# Shaping a minibinder for SarZ

The target is SarZ, a helix-turn-helix transcriptional regulator from Lactobacillaceae. The binding site centers on a helix bearing threonines, a proline and arginines, together with the loop that leads into it.

Target sequence: MAADVKPRLIDDQLCVAVYNANKLFNHFYIETLKPYGLTFPQYIALCVLWEQDKLTVNEIGERVSLDSGTLTPLLRRLETNGWVKRTRSKVDERQVVVKLTAKAKSKRDEIYQHVTDCQDLLNYDDDTYVNSRSAMFDLSDRLKAVEGEDLSAK

Starting 88-residue minibinder: HISPEARAEARELLRLVERVIEVRQERRRSGAKDSEYQRELSRIADRIYDAAKRFAKAMGEDVDDFYRRYAGGNYEDQREYLRELLAQ

This is the structural model for those sequences.
């Protein structure tokens, strides 16, 4: 038989740290974005468009690692609430092009400043910020590498 | 309890939500970012949004109320909500 399993104590486990950090992250951005009526994924989609407008839904999805199943209702709500316009591409009618509205363009600097002001409360120095981001990328890469595995069979 | 109209829309919405979850699982197992999967996901998600609008209207709400309850939610949360609702 296999050797005895000796798991880390719950307070030392990575999974609990990620679970708790995710809940706090979500709460932080819900409160930060409340004045604008935006969710965090909506804000990230707007950030992509503020960098480069007039992208297709697929191009946005590649930038933010979200599939069309997640993006479609998100972008339709952004359109309903006056942030974007969705139109079929003249080049390829199977594609939907997303453009910022005048409202979204006019609100860019205000929203960026507000979010930055809230983020500054986290008191990161540059090194800690970079190291934290790198640790999250490493975890994400490790999890992506096993997505094809049948985890229930292990 | 919900009206027969709202119950019918909830059933259609649940069917679509279960389908998008299934398509995502197929794509995840394949490991491919196939454009056909993306079009299928987008097509189902459009129908989900339209069904959510009809469901919310039948419940006396707008679609923003529905999505606010599940704003950070995934389709799995929607599925569980709809299953519980329809079991009543």
């Amino acid at each position: 038989m296999a050797a005895d399993v000796k798991p880390r104590l719950i307070d030392d486990q990575l999974c609990v740290a990620v679970y708790n950090a995710n809940k706090l992250f979500n709460h932080f951005y819900i409160e930060t974005l409340k004045p604008y009526g935006l969710t965090f994924p909506q804000y990230i989609a707007l950030c992509v468009l503020w960098e480069q407008d007039k992208l297709t839904v697929n191009e946005i999805g590649e930038r933010v690692s979200l599939d069309s199943g997640t993006l479609t209702p998100l972008l339709r709500r952004l359109e309903t609430n006056g942030w974007v316009k969705r139109t079929r591409s003249k080049v390829d009618e199977r594609q939907v092009v997303v453009k910022l509205t005048a409202k979204a363009k006019s609100k860019r600097d205000e929203i960026y400043q507000h979010v930055t002001d809230c983020q500054d409360l986290l008191n990161y120095d540059d090194d800690t910020y970079v190291n934290s981001r790198s640790a999250m990328f490493d975890l994400s890469d490790r999890l992506k590498a096993v997505e094809g595995e049948d985890l229930s069979a292990k | 309890h919900i009206s027969p109209e709202a119950r019918a829309e909830a059933r259609e919405l649940l069917r679509l939500v279960e389908r998008v979850i299934e398509v995502r699982q197929e794509r995840r197992r394949s490991g491919a970012k196939d454009s056909e999967y993306q079009r299928e996901l987008s097509r189902i998600a459009d129908r989900i949004y339209d069904a959510a609008k009809r469901f919310a209207k039948a419940m006396g709400e707008d679609v923003d109320d529905f999505y606010r309850r599940y704003a950070g939610g995934n389709y799995e949360d929607q599925r569980e909500y709809l299953r519980e609702l329809l079991a009543q």

All structures and effects on binding described here are computed, not measured. Each candidate is made from the parent, the best design so far, and compared with it.

## Binder helices 2 and 3 along the target helix

What does D46Q do in helix 2? It is predicted to weaken binding. The binder's Asp46 rests against target Thr72 and holds target Arg76 through a salt bridge and a backbone hydrogen bond. Glutamine lacks the charge for that bridge, a likely cause, although this candidate cannot be placed reliably on the target.

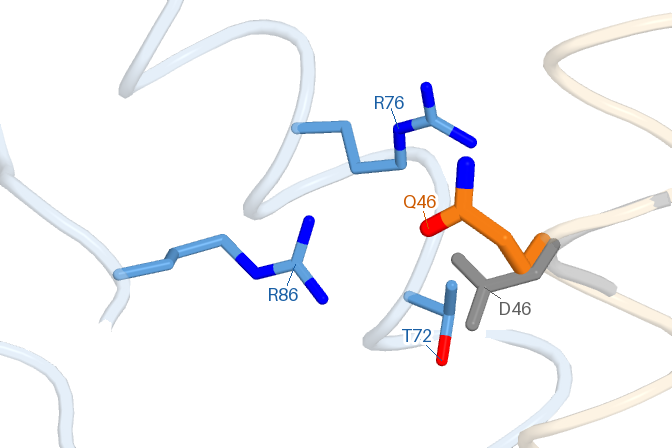
D46Q overlaid on the parent's pose near target Thr72, Arg76 and Arg86, with the old side chain gray, the new one orange and target residues blue. Each close-up shows one of several predicted models, with close polar atoms joined by dashes; the description keeps to bonds found in a majority of the models.

How does Y67D fare in helix 3? Predicted binding is improved, and this candidate becomes the parent. Tyrosine lies against target Pro73 and Arg77; aspartate keeps touching Arg77 and forms a salt bridge with it, while binder Asp64 loses its own. Position 67 may be the better place from which to pair with this arginine.

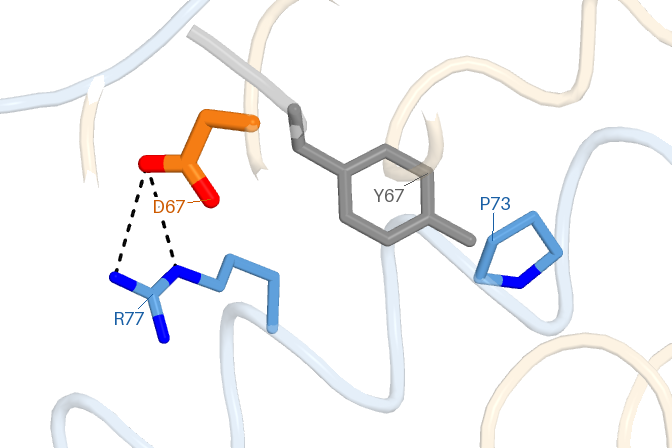
Y67D beside target Pro73 and Arg77.

What follows from A45G in helix 2? It is predicted to stabilize the complex and is carried forward. Alanine sits against target Gly69 and Thr72, which glycine only grazes. Binder Tyr49 gains packing with target Arg77 and a hydrogen bond to Thr80, while contacts with target Arg86 and Arg94 are lost. Removing the methyl group may let the helices settle together more favorably.

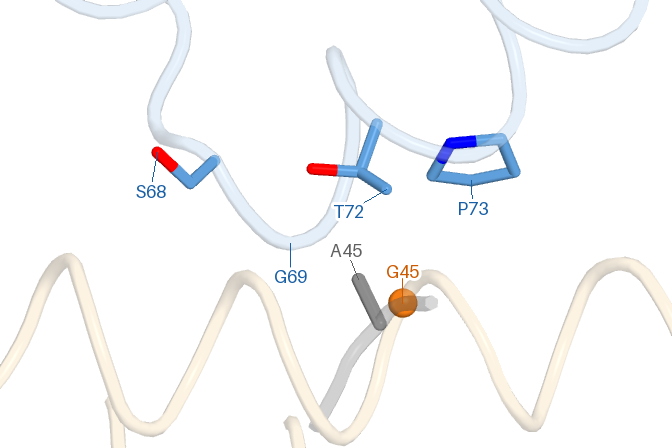
A45G with target Ser68, Gly69, Thr72 and Pro73.

And Y49S, a turn farther along? It scores far below the parent. Binder Tyr49 spans target Pro73, Arg76 and Arg77 and hydrogen-bonds to Thr80. Serine still meets Pro73 and Arg76 but falls short of the others, suggesting that the ring's reach matters. New packing between binder Ala71 and target Pro41 does not compensate.

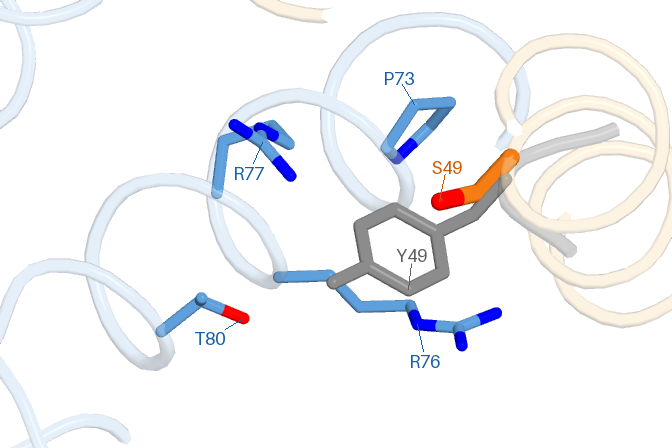
Y49S with target Pro73, Arg76, Arg77 and Thr80.

What happens when D46R reverses a charge in helix 2? The mutation is predicted to be strongly deleterious. No dependable pose emerges, but replacing the acidic partner of target Arg76 with another arginine plausibly turns attraction into repulsion. That would fit a larger penalty than neutral glutamine incurs.

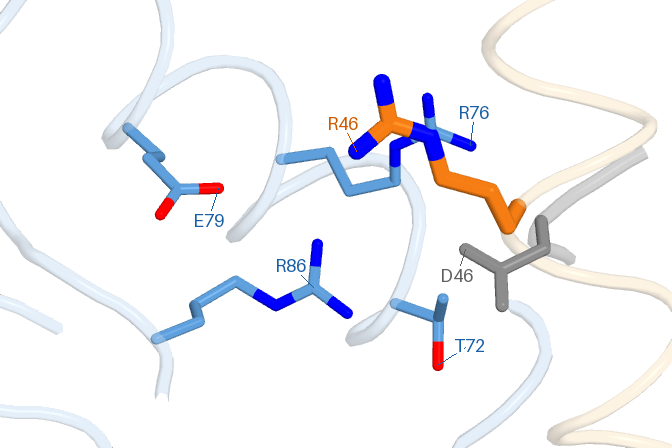
D46R overlaid on the parent's pose near target Thr72, Arg76, Glu79 and Arg86.

How does Y49E compare in the same helix? Predicted binding is greatly reduced. Glutamate could in principle pair with the target's arginines, but it lacks tyrosine's broad packing surface. Its actual contacts are uncertain because the complex is not modelled with confidence.

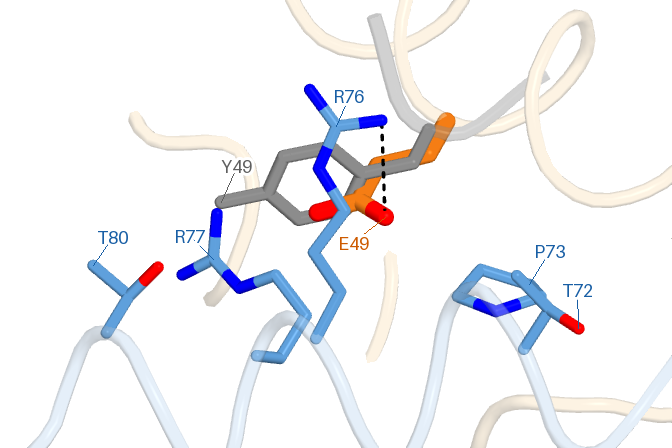
Y49E with target Thr72, Pro73, Arg76, Arg77 and Thr80.

## The end of binder helix 3 and its loop

What is the effect of A71P in the loop? It is predicted to be beneficial and joins the parent. Alanine only brushes target Pro41, whereas proline nestles against both Thr39 and Pro41 of the target. The ring adds nonpolar contact and may also steady the loop.

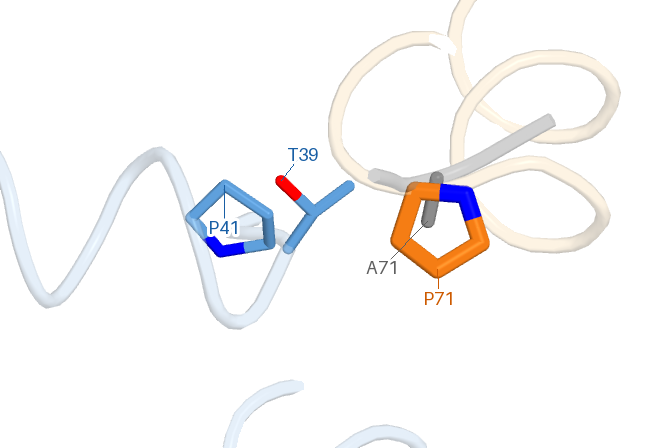
A71P beside target Thr39 and Pro41.

Where does D67V, in helix 3, rank? It scores below the parent. The salt bridge from binder Asp67 to target Arg77 disappears, and valine makes only glancing contact with target Thr39, Gln42 and Arg77. Since aspartate outranks both tyrosine and valine, charge seems more useful here than hydrophobic surface.

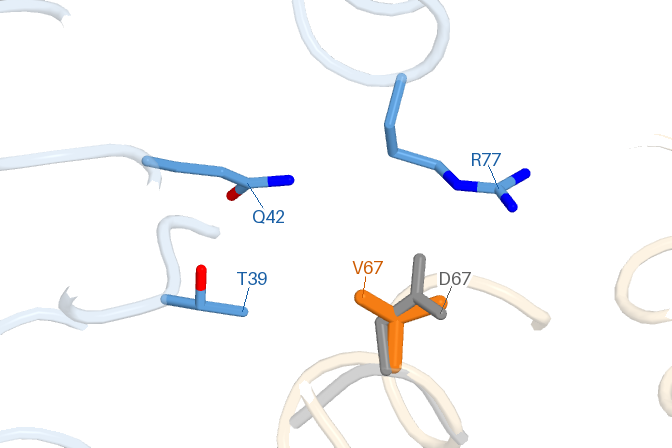
D67V with target Thr39, Gln42 and Arg77.

What about E40Q/G72F, in helix 2 and the loop? The pair is predicted to destabilize the complex. Binder position 40 has no lasting target contact in either form. Phenylalanine at 72 meets target Pro73 but gives up glycine's backbone hydrogen bond to target Thr70, while binder Asp67 gains a bond to target Gln42. The loop may need glycine's backbone freedom, though neither mutation is tested alone.

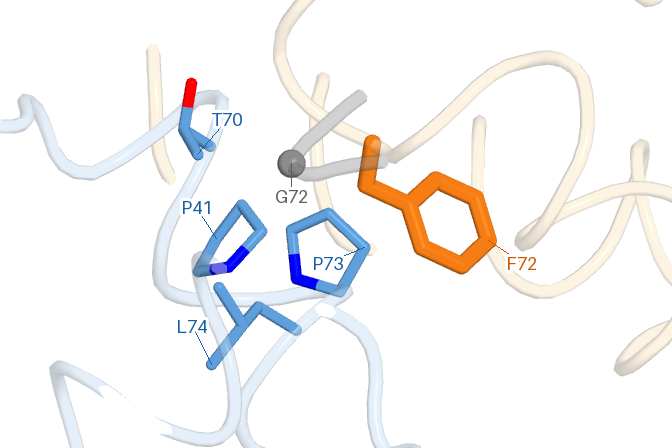
G72F with target Pro41, Thr70, Pro73 and Leu74.

## Along the face of binder helix 2

How does A52T/K53E perform? It is predicted to strengthen binding, and both mutations are kept. Neither original residue engages the target steadily. Now binder Glu53 forms a salt bridge with target Arg77, while binder Thr52 lightly touches that arginine and Tyr49 gains a hydrogen bond to it. The charge reversal is an appealing explanation, but the gain belongs to the pair.

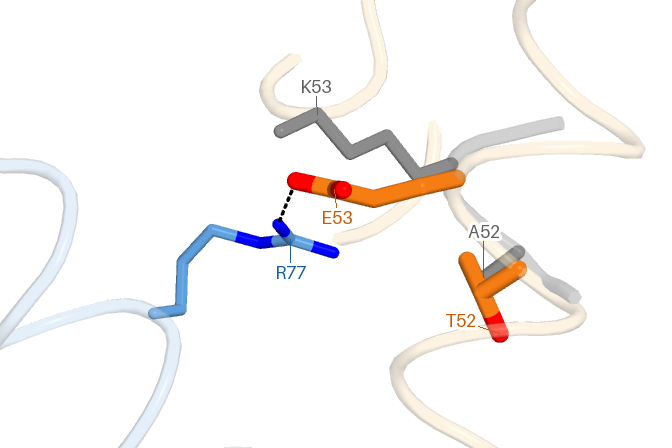
A52T/K53E beside target Arg77.

What does Y49E do in this new parent? It is predicted to be deleterious. Glutamate contacts target Pro73 and Arg76 and forms a salt bridge with Arg77, but tyrosine's hydrogen bonds to Arg77 and Thr80 are gone. Binder Asp64 also gains a bridge to Arg77 as Glu53 loses its own. Another acid apparently reshuffles the arginine's partners without replacing the ring.

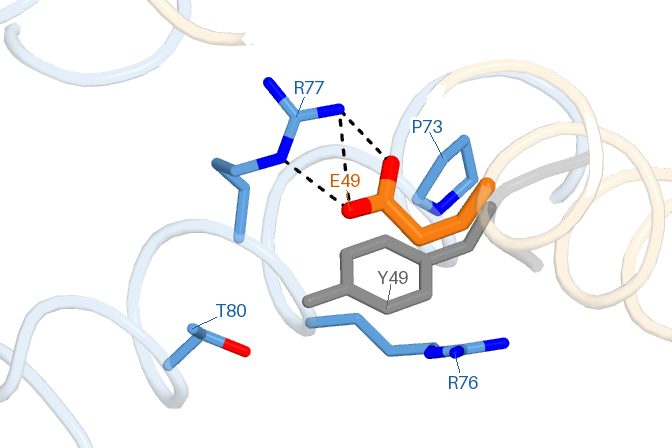
Y49E with target Pro73, Arg76, Arg77 and Thr80.

What comes of S42A, earlier in the helix? Predicted binding is essentially unchanged, and the parent stays. Serine hydrogen-bonds to target Thr72, while alanine merely skims target Ser68, Gly69 and Thr72. That bond seems to add little, perhaps because water serves these hydroxyls about as well.

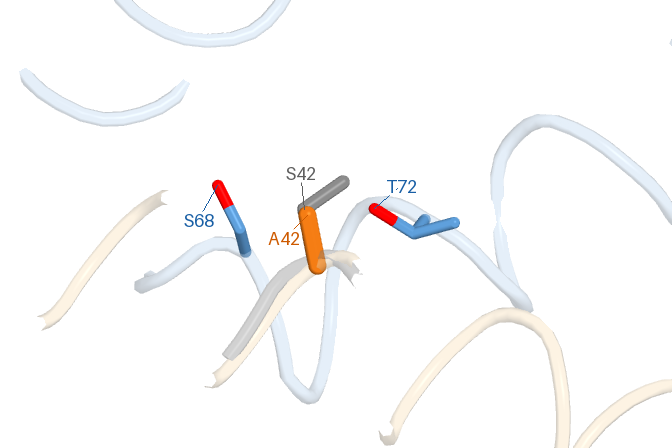
S42A beside target Ser68 and Thr72.

## The flanks: binder helices 1, 3 and 4

How does Y75R affect helix 4? It is predicted to weaken binding. Arginine preserves tyrosine's hydrogen bond to the backbone of target Gly69 but not its packing there. Glycine leaves the backbone exposed, which probably suits a flat ring. Contacts from binder Arg28 to target Glu147 and binder Asp64 to target Asn81 also vanish.

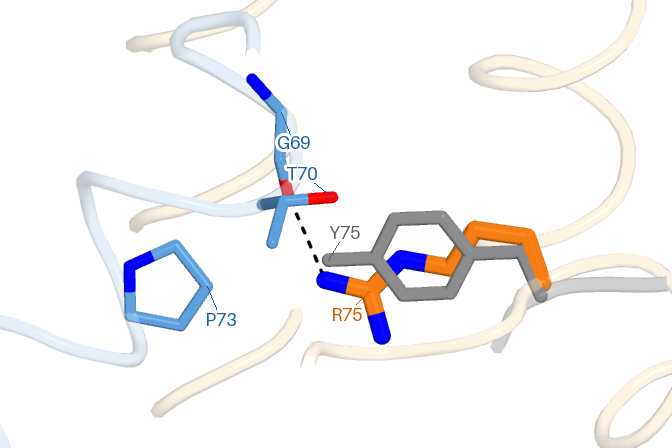
Y75R with target Gly69, Thr70 and Pro73.

What does R27M/D64E bring to helices 1 and 3? The combination is predicted to be neutral and is not adopted. Methionine drops the salt bridge from binder Arg27 to target Asp67, while glutamate maintains the hydrogen bond from position 64 to target Asn81. The bridge may be dispensable, unless the mutations offset each other.

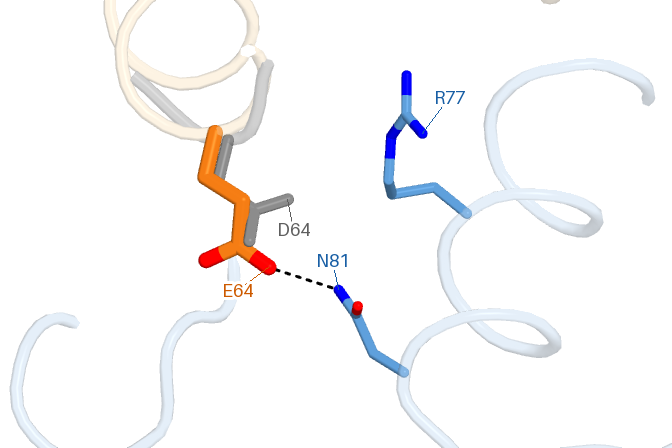
D64E beside target Arg77 and Asn81.

And D64P in helix 3? Predicted binding is reduced. Proline loses the hydrogen bond to target Asn81 that either acid can make, and finds no steady contact instead. Lacking a backbone amide hydrogen, it may also disturb the helix.

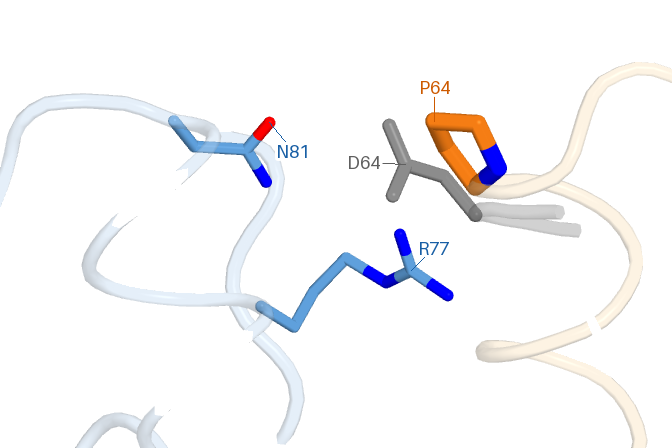
D64P beside target Arg77 and Asn81.

Where does R27K/Y75Q, in helices 1 and 4, land? This candidate scores below the parent. Lysine does not keep the bridge to target Asp67, and glutamine bonds to the backbone of target Gly69 without packing there. Nearby contacts shift: binder Val20 reaches Gly69 and backbone hydrogen bonds form with target Ser68, but binder Leu41, Asp64 and Gly72 each lose an interaction. As with Y75R, the missing ring is a plausible cause, though R27K may contribute.

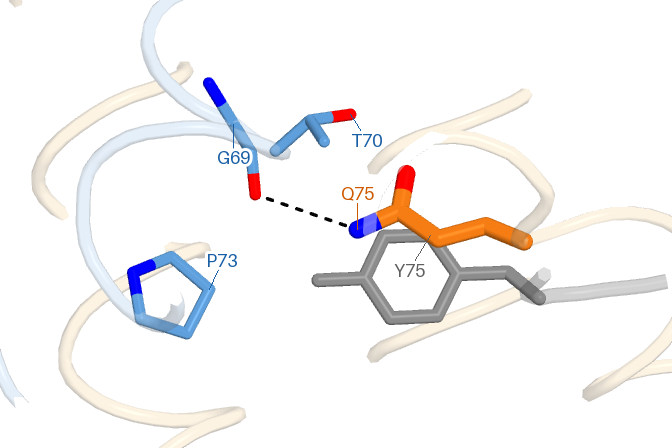
Y75Q with target Gly69, Thr70 and Pro73.

## The binder loop between helices 3 and 4

What results from P71I? It is predicted to destabilize the complex. Proline's packing against target Thr39 and Pro41 is lost, isoleucine finds no stable partner, and binder Gly72 loses its backbone hydrogen bond to target Thr70. With alanine also ranking below proline, loop shape seems to matter more than hydrophobicity alone.

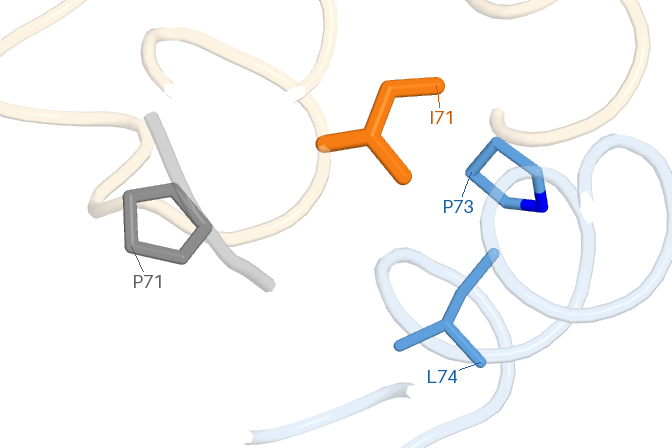
P71I near target Pro73 and Leu74, with the parent overlaid on the new pose.

## The whole interface

The best design overall carries A45G/A52T/K53E/Y67D/A71P. It scores far above the start, and its interface is predicted with confidence.

Final sequence: HISPEARAEARELLRLVERVIEVRQERRRSGAKDSEYQRELSRIGDRIYDATERFAKAMGEDVDDFDRRYPGGNYEDQREYLRELLAQ

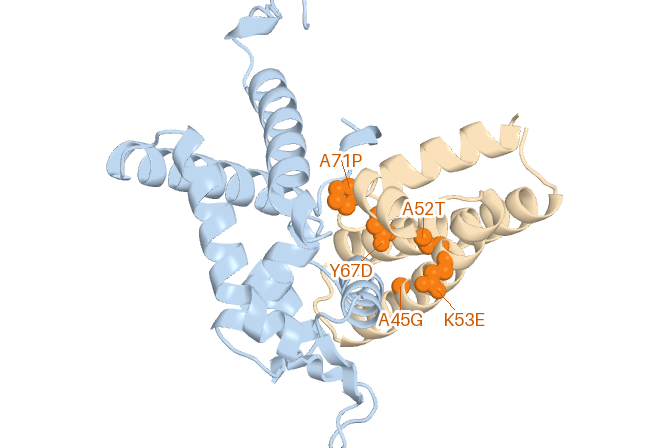
The final complex, with the target pale blue, the binder pale orange and side chains that differ from the start as orange spheres.

Against SarZ, the predictions favor acidic side chains around a central tyrosine. Binder Asp46 and Asp50 pair with target Arg76, binder Glu53 and Asp67 pair with target Arg77, and binder Tyr49 lies across both arginines and target Pro73. They also favor a close fit from the binder's tiny Gly45, its Pro71 and Gly72 loop, and its Tyr75 ring over target Gly69. Binder Arg24, Gln38 and Leu41 contact the region around target Asp67, although no candidate tests them.

Binder position 42 appears to tolerate alanine, and positions 27 and 64 accept methionine and glutamate together. The predictions argue against removing the negative charge at binder positions 46 or 67, trading the tyrosines at 49 or 75 for nonaromatic polar residues, putting proline at 64, or placing bulky side chains in the loop.